User: The target is a Helicobacter protein-tyrosine-phosphatase: MSAPQSLLFLCLGNICRSMLARGIALELIQKQQLNLKVDGAGISNYHEGEHAHPPIIALAKRHGIDLTPFKSKPITQNLANRHDWIIAMDTSNVKSLGTLGITHPHIYKLGDFGLGGVDIPDPYTFTQEKDLEHVYDLIYQCVTHLLKSCHA
The starting minibinder is: MSERELFLKDPRARRRYIRRYFRLLRKYKKKIPPVLYEWLEEMMKERVRKGRYEKAFFVFKKLEEIIRRIEAQ

Modelled complex:
Amino acid sequence: MSAPQSLLFLCLGNICRSMLARGIALELIQKQQLNLKVDGAGISNYHEGEHAHPPIIALAKRHGIDLTPFKSKPITQNLANRHDWIIAMDTSNVKSLGTLGITHPHIYKLGDFGLGGVDIPDPYTFTQEKDLEHVYDLIYQCVTHLLKSCHA
Amino acid sequence: MSERELFLKDPRARRRYIRRYFRLLRKYKKKIPPVLYEWLEEMMKERVRKGRYEKAFFVFKKLEEIIRRIEAQ
């Protein structure tokens, strides 16, 4: 199995979970000097051109991660084709790719890496800091395992 | 006619839904984190101003979900 050189993180809106995953992965890639590119996309276009969700920007900032350079964009077949692996956040994201008619030979859920395939909760409407921190911790743990899988 | 169809197609009903949105947002102001409150306020204003009613209705449903979460706590 050849190691990927590019990852596309995918969630519903590309303002919460995939933004966190992208930001965390970028930090770890830079610190470990890995040759791996990362990007993000959303199933929907409801936030196209918008920055990450402000509570998520604040959450990431508390962990030293700057999400402000990133903007939401919808997934397309062309964008999917330009990445070696597509990393969805939950089963609904994967099903929605099929509904959109987007195909790719390497679609995985983030939870497949270190959490036994569990779905990452959507924090869009969370109002409690502890719940936001939990989502951050789940994503951090999974991205850590994902990058080890990409290296191995 | 569904709530969504009224919001999208009936300007008078839409105005009543938008007025209810901001009334609910204000009612729950103390229980919504300030950064999320400001985003909810601006996102509805901008989407309505630009005539993006489907996207505005999406935000309306998200406020209802936030309120349900608050009430379940």
How does it sit?

Expert: Mainly through its third and fourth helices, against a site made largely of loops. On helix 3, Val35 and Leu36 cover the target's Pro54 and Pro55, Trp39 lies among target His47, His53, Pro54 and Tyr124, and Arg47 pairs with target Glu50. Helix 4 runs past target Tyr46 and Tyr124 to Phe126. All structures and binding changes here are computed, not measured.

User: Will the target be bound less tightly after the binder substitutions p.Glu54Gln and p.Arg69Ala?

Expert: Yes, less tightly, by prediction. Binder Glu54 only grazes target Tyr46, while Arg69 rests on target Phe126. Alanine may lose that packing, but the mutant cannot be placed reliably and neither substitution is isolated.

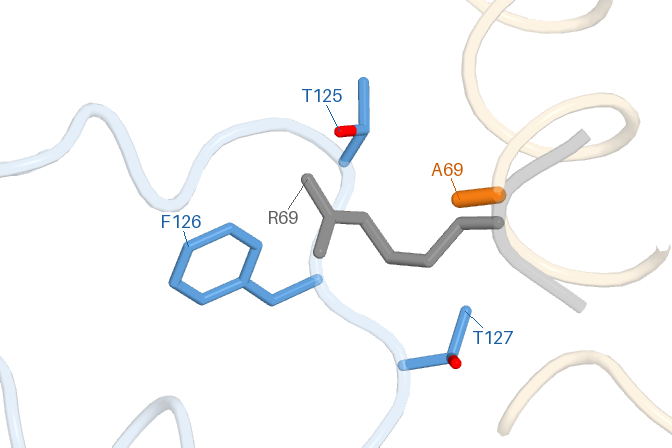
p.Arg69Ala near target Thr125, Phe126 and Thr127, with the old side chain gray, the new orange and the target's residues blue. Dashes in these pictures mark polar contacts in a single prediction; the text follows the consensus of the predictions, so the two can differ.

User: Is p.Glu65Ser expected to enhance or reduce affinity?

Expert: It is expected to reduce it greatly. Binder Glu65 touches and hydrogen-bonds to target Thr125. No dependable pose emerges with serine, which is probably too short to reach.

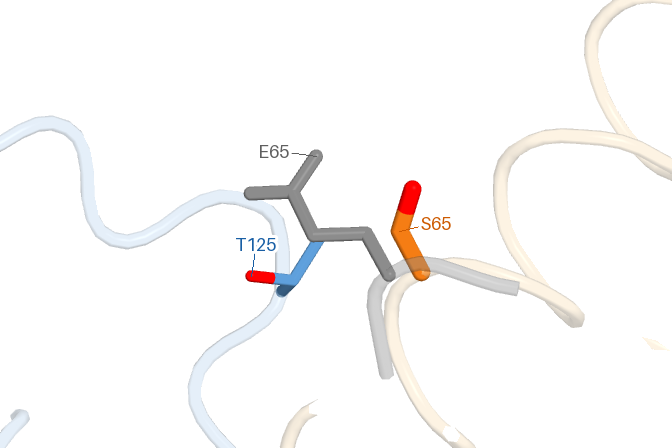
p.Glu65Ser beside target Thr125.

User: Is the effect of p.Lys31Gly with p.Met43Arg on affinity positive, negative or null?

Expert: Predicted positive, and this mutant becomes the working design. Binder Arg43 keeps methionine's packing against target Glu50 and adds a salt bridge, while position 31 still just brushes target Thr127. Binder Glu54 also settles against target Tyr46, and Arg69 gains packing and a hydrogen bond with target Thr125. The charge pair is a plausible cause, though the substitutions share the result.

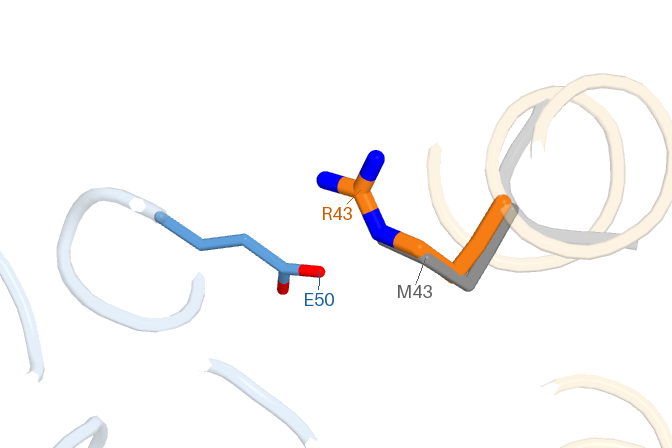
p.Met43Arg beside target Glu50.

User: Will binding be looser after p.Phe58Lys and p.Ile66Val?

Expert: Yes, it is modelled as much looser, with no trustworthy pose. Binder Phe58 lies against target Tyr46 and Tyr124, and Ile66 against target Thr125. Trading a ring for a charge and trimming isoleucine could weaken both patches.

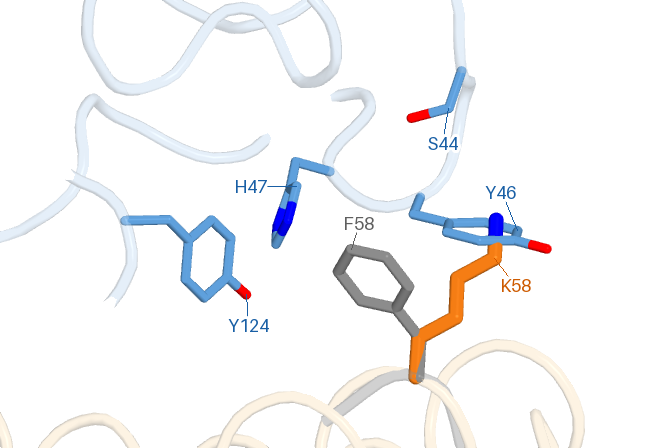
p.Phe58Lys overlaid on the earlier pose, near target Tyr46, His47 and Tyr124.

User: Should p.Val35Asp raise or lower affinity?

Expert: It is expected to lower it. Binder Asp35 still touches target Pro54 and Pro55, as valine does, but their nonpolar rings probably offer a carboxylate little in return for the water it sheds.

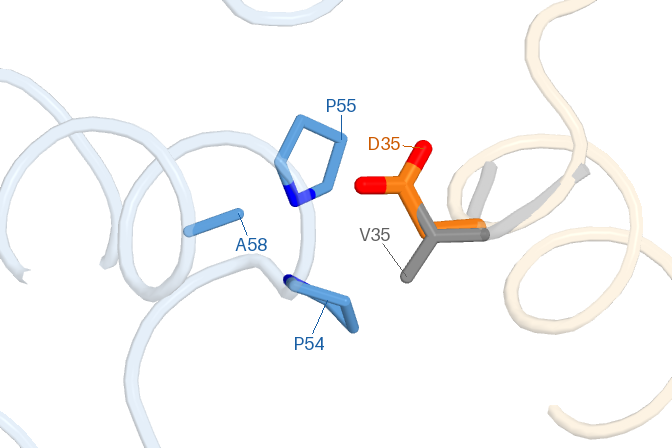
p.Val35Asp near target Pro54, Pro55 and Ala58.

User: What is the effect of p.Pro33Ser together with p.Val35Asp?

Expert: Strongly negative for predicted affinity. Binder Pro33 leans on target Thr127, whereas serine finds no lasting contact, and Asp35 now retains only target Pro54. The drop exceeds that with aspartate alone, suggesting that proline's packing or stiffness helps.

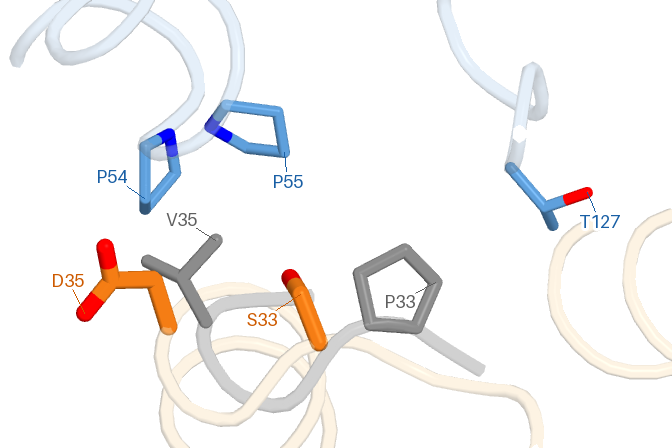
p.Val35Asp and p.Pro33Ser with target Pro54, Pro55 and Thr127.

User: Will the target be held less tightly with p.Val35Asp and p.Gln73Arg?

Expert: Yes, the predicted hold is weaker. Binder Arg73 preserves glutamine's hydrogen bond to target Thr127, but Asp35 keeps only target Pro55. Arginine apparently fails to offset the aspartate.

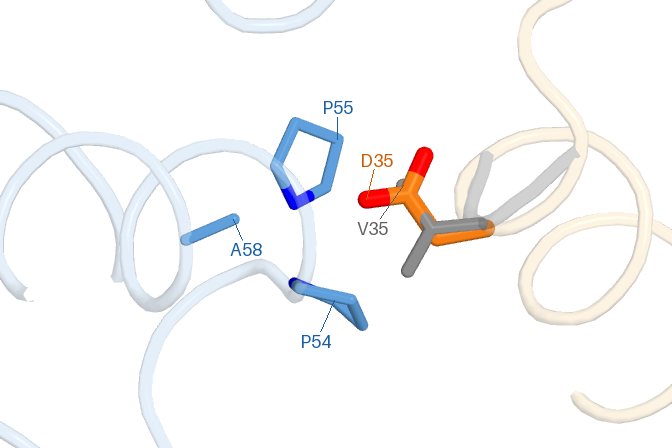
p.Val35Asp beside target Pro54, Pro55 and Ala58.

User: Are p.Val35Phe and p.Phe58Leu together affinity-enhancing or affinity-reducing?

Expert: They are expected to be sharply reducing, and the binder's placement becomes uncertain. Phenylalanine may crowd the target prolines that valine fits, while leucine offers the target tyrosines no aromatic face.

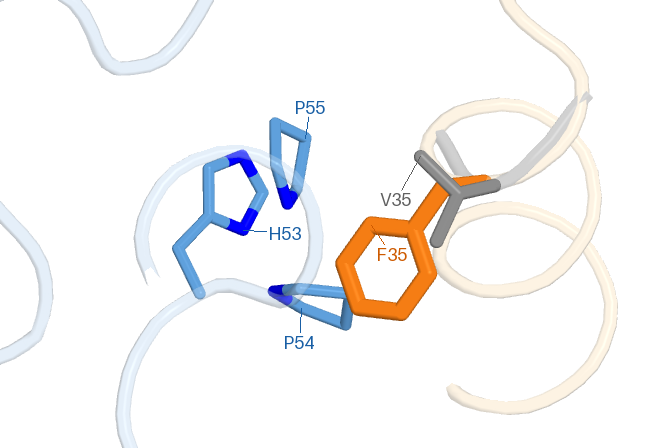
p.Val35Phe overlaid on the earlier pose, near target His53, Pro54 and Pro55.

User: Is the effect of p.Trp39Lys with p.Phe58Trp positive, negative or null?

Expert: Computed affinity shows a large negative effect, without a reliable pose. Lysine probably cannot replace binder Trp39's broad ring among the target's histidines, Pro54 and Tyr124. Tryptophan might also be too bulky at 58, but the two effects cannot be separated.

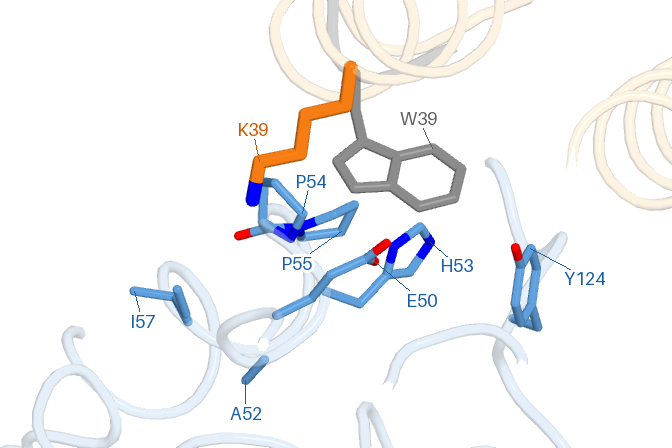
p.Trp39Lys overlaid on the earlier pose, near target Glu50, His53, Pro54 and Tyr124.

User: Will p.Ile66Lys and p.Arg69Lys loosen binding?

Expert: Yes, greatly, in the prediction. Binder Ile66 and Arg69 both meet target Thr125, with arginine hydrogen-bonding to it and touching target Phe126. The mutant's contacts are unresolved, but flexible lysines may replace neither the branched hydrocarbon nor the flat guanidinium.

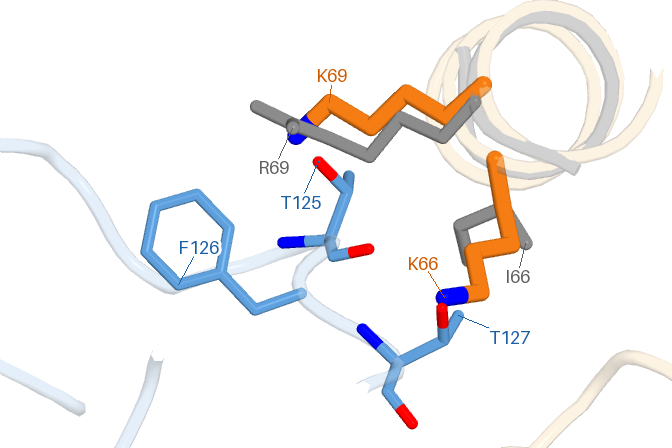
p.Arg69Lys and p.Ile66Lys overlaid on the earlier pose, near target Thr125, Phe126 and Thr127.

User: Should p.Glu54Ile with p.Lys55Gln enhance or reduce affinity?

Expert: Neither is expected: it stays about level, so the working design is unchanged. Both new side chains still lie against target Tyr46, although binder Glu54's hydrogen bond to it disappears. Packing may matter more than charge here.

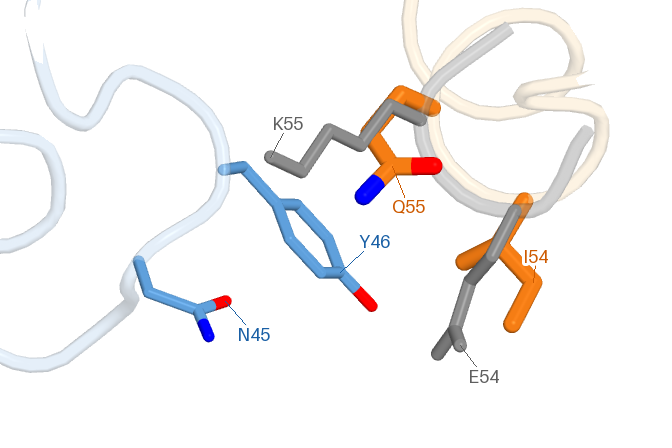
p.Lys55Gln and p.Glu54Ile beside target Asn45 and Tyr46.

User: What effect do p.Leu36Asn and p.Ile66Thr have on affinity?

Expert: A strongly negative one is predicted. Binder Leu36 covers target Pro55, and Ile66 meets target Thr125. No convincing pose remains, perhaps because both nonpolar contacts turn more polar.

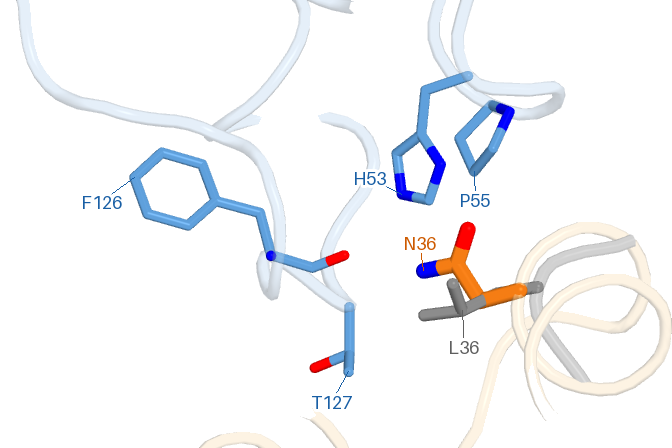
p.Leu36Asn overlaid on the earlier pose, near target His53, Pro55, Phe126 and Thr127.

User: Will the target be bound less tightly after p.Val35Met and p.Phe58Val?

Expert: Yes, far less tightly as modelled, and the docking is uncertain. Methionine may fit the target prolines less neatly than valine, and binder Val58 is probably too small to span target Tyr46 and Tyr124.

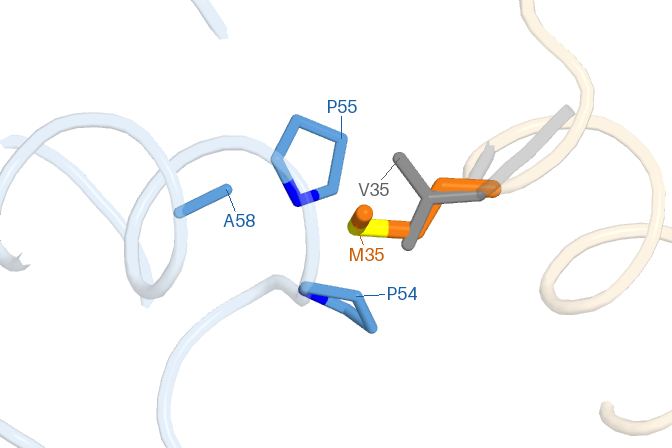
p.Val35Met near target Pro54, Pro55 and Ala58.

User: Is p.Ala72Ser affinity-enhancing or affinity-reducing?

Expert: It is expected to be neither, and is not kept. Neither residue makes lasting contact with the target, consistent with little change.

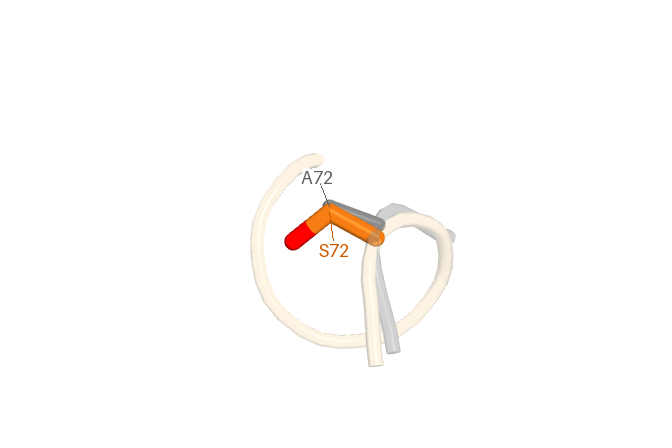
p.Ala72Ser, with no target residue close enough to draw.

User: Is the effect of p.Phe58Tyr positive, negative or null?

Expert: Positive for predicted affinity, so it joins the working design. Binder Tyr58 preserves the aromatic packing against target Tyr46 and Tyr124. Its hydroxyl shows no new hydrogen bond to the target, leaving the gain unexplained.

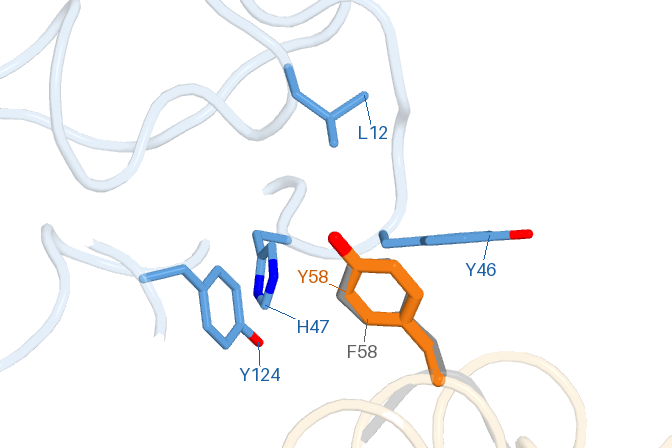
p.Phe58Tyr among target Leu12, Tyr46, His47 and Tyr124.

User: Will binding be looser after p.Arg49Glu and p.Ile67Val?

Expert: No, it is predicted to be tighter, and both are kept. Neither binder position steadily touches the target before or after, so the contacts do not explain why.

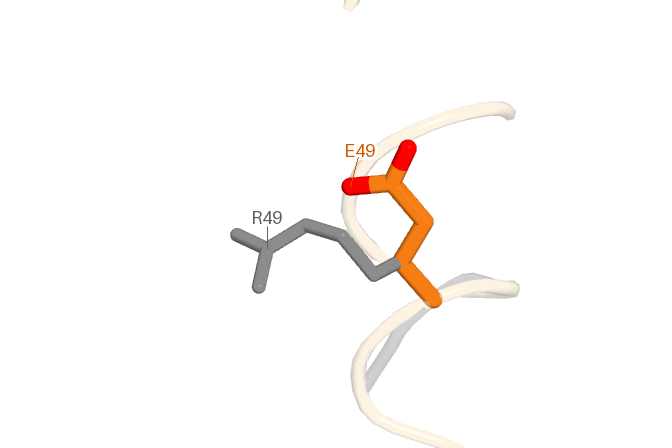
p.Arg49Glu, with no target residue near enough to show.

User: Which design comes out best?

Expert: The one carrying p.Lys31Gly, p.Met43Arg, p.Arg49Glu, p.Phe58Tyr and p.Ile67Val, with a confidently modelled interface and far better predicted binding than the start: MSERELFLKDPRARRRYIRRYFRLLRKYKKGIPPVLYEWLEERMKERVEKGRYEKAFYVFKKLEEIVRRIEAQ

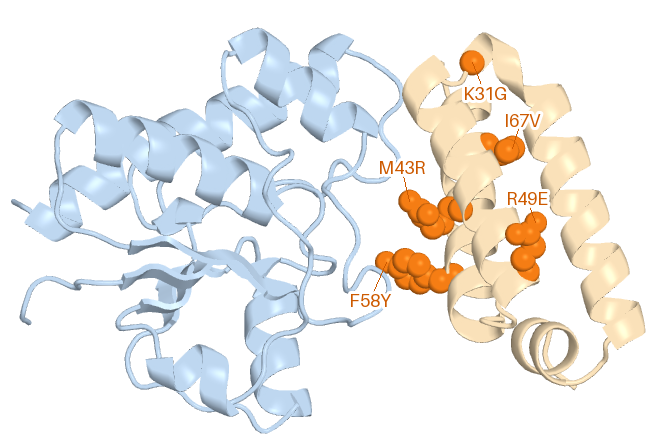
The final complex, with the target pale blue, the binder pale orange and side chains that differ from the start as orange spheres.

User: What does this target want from a binder?

Expert: The predictions favor a nonpolar and aromatic center: binder Val35 and Leu36 on the target prolines, Trp39 among the target's rings, and Tyr58, ahead of phenylalanine, against target Tyr46 and Tyr124. Around it, they favor binder Arg43 and Arg47 pairing with target Glu50, Pro33 on target Thr127, and long hydrogen-bonding Glu65 and Arg69 with nonpolar Ile66 at target Thr125. Binder positions 54, 55 and 72 appear more tolerant.

They argue most directly against aspartate at binder position 35 and serine at 65. Losing the rings at 39 or 58, or making 36 or 66 polar, also looks unfavorable, though that evidence comes only from paired substitutions.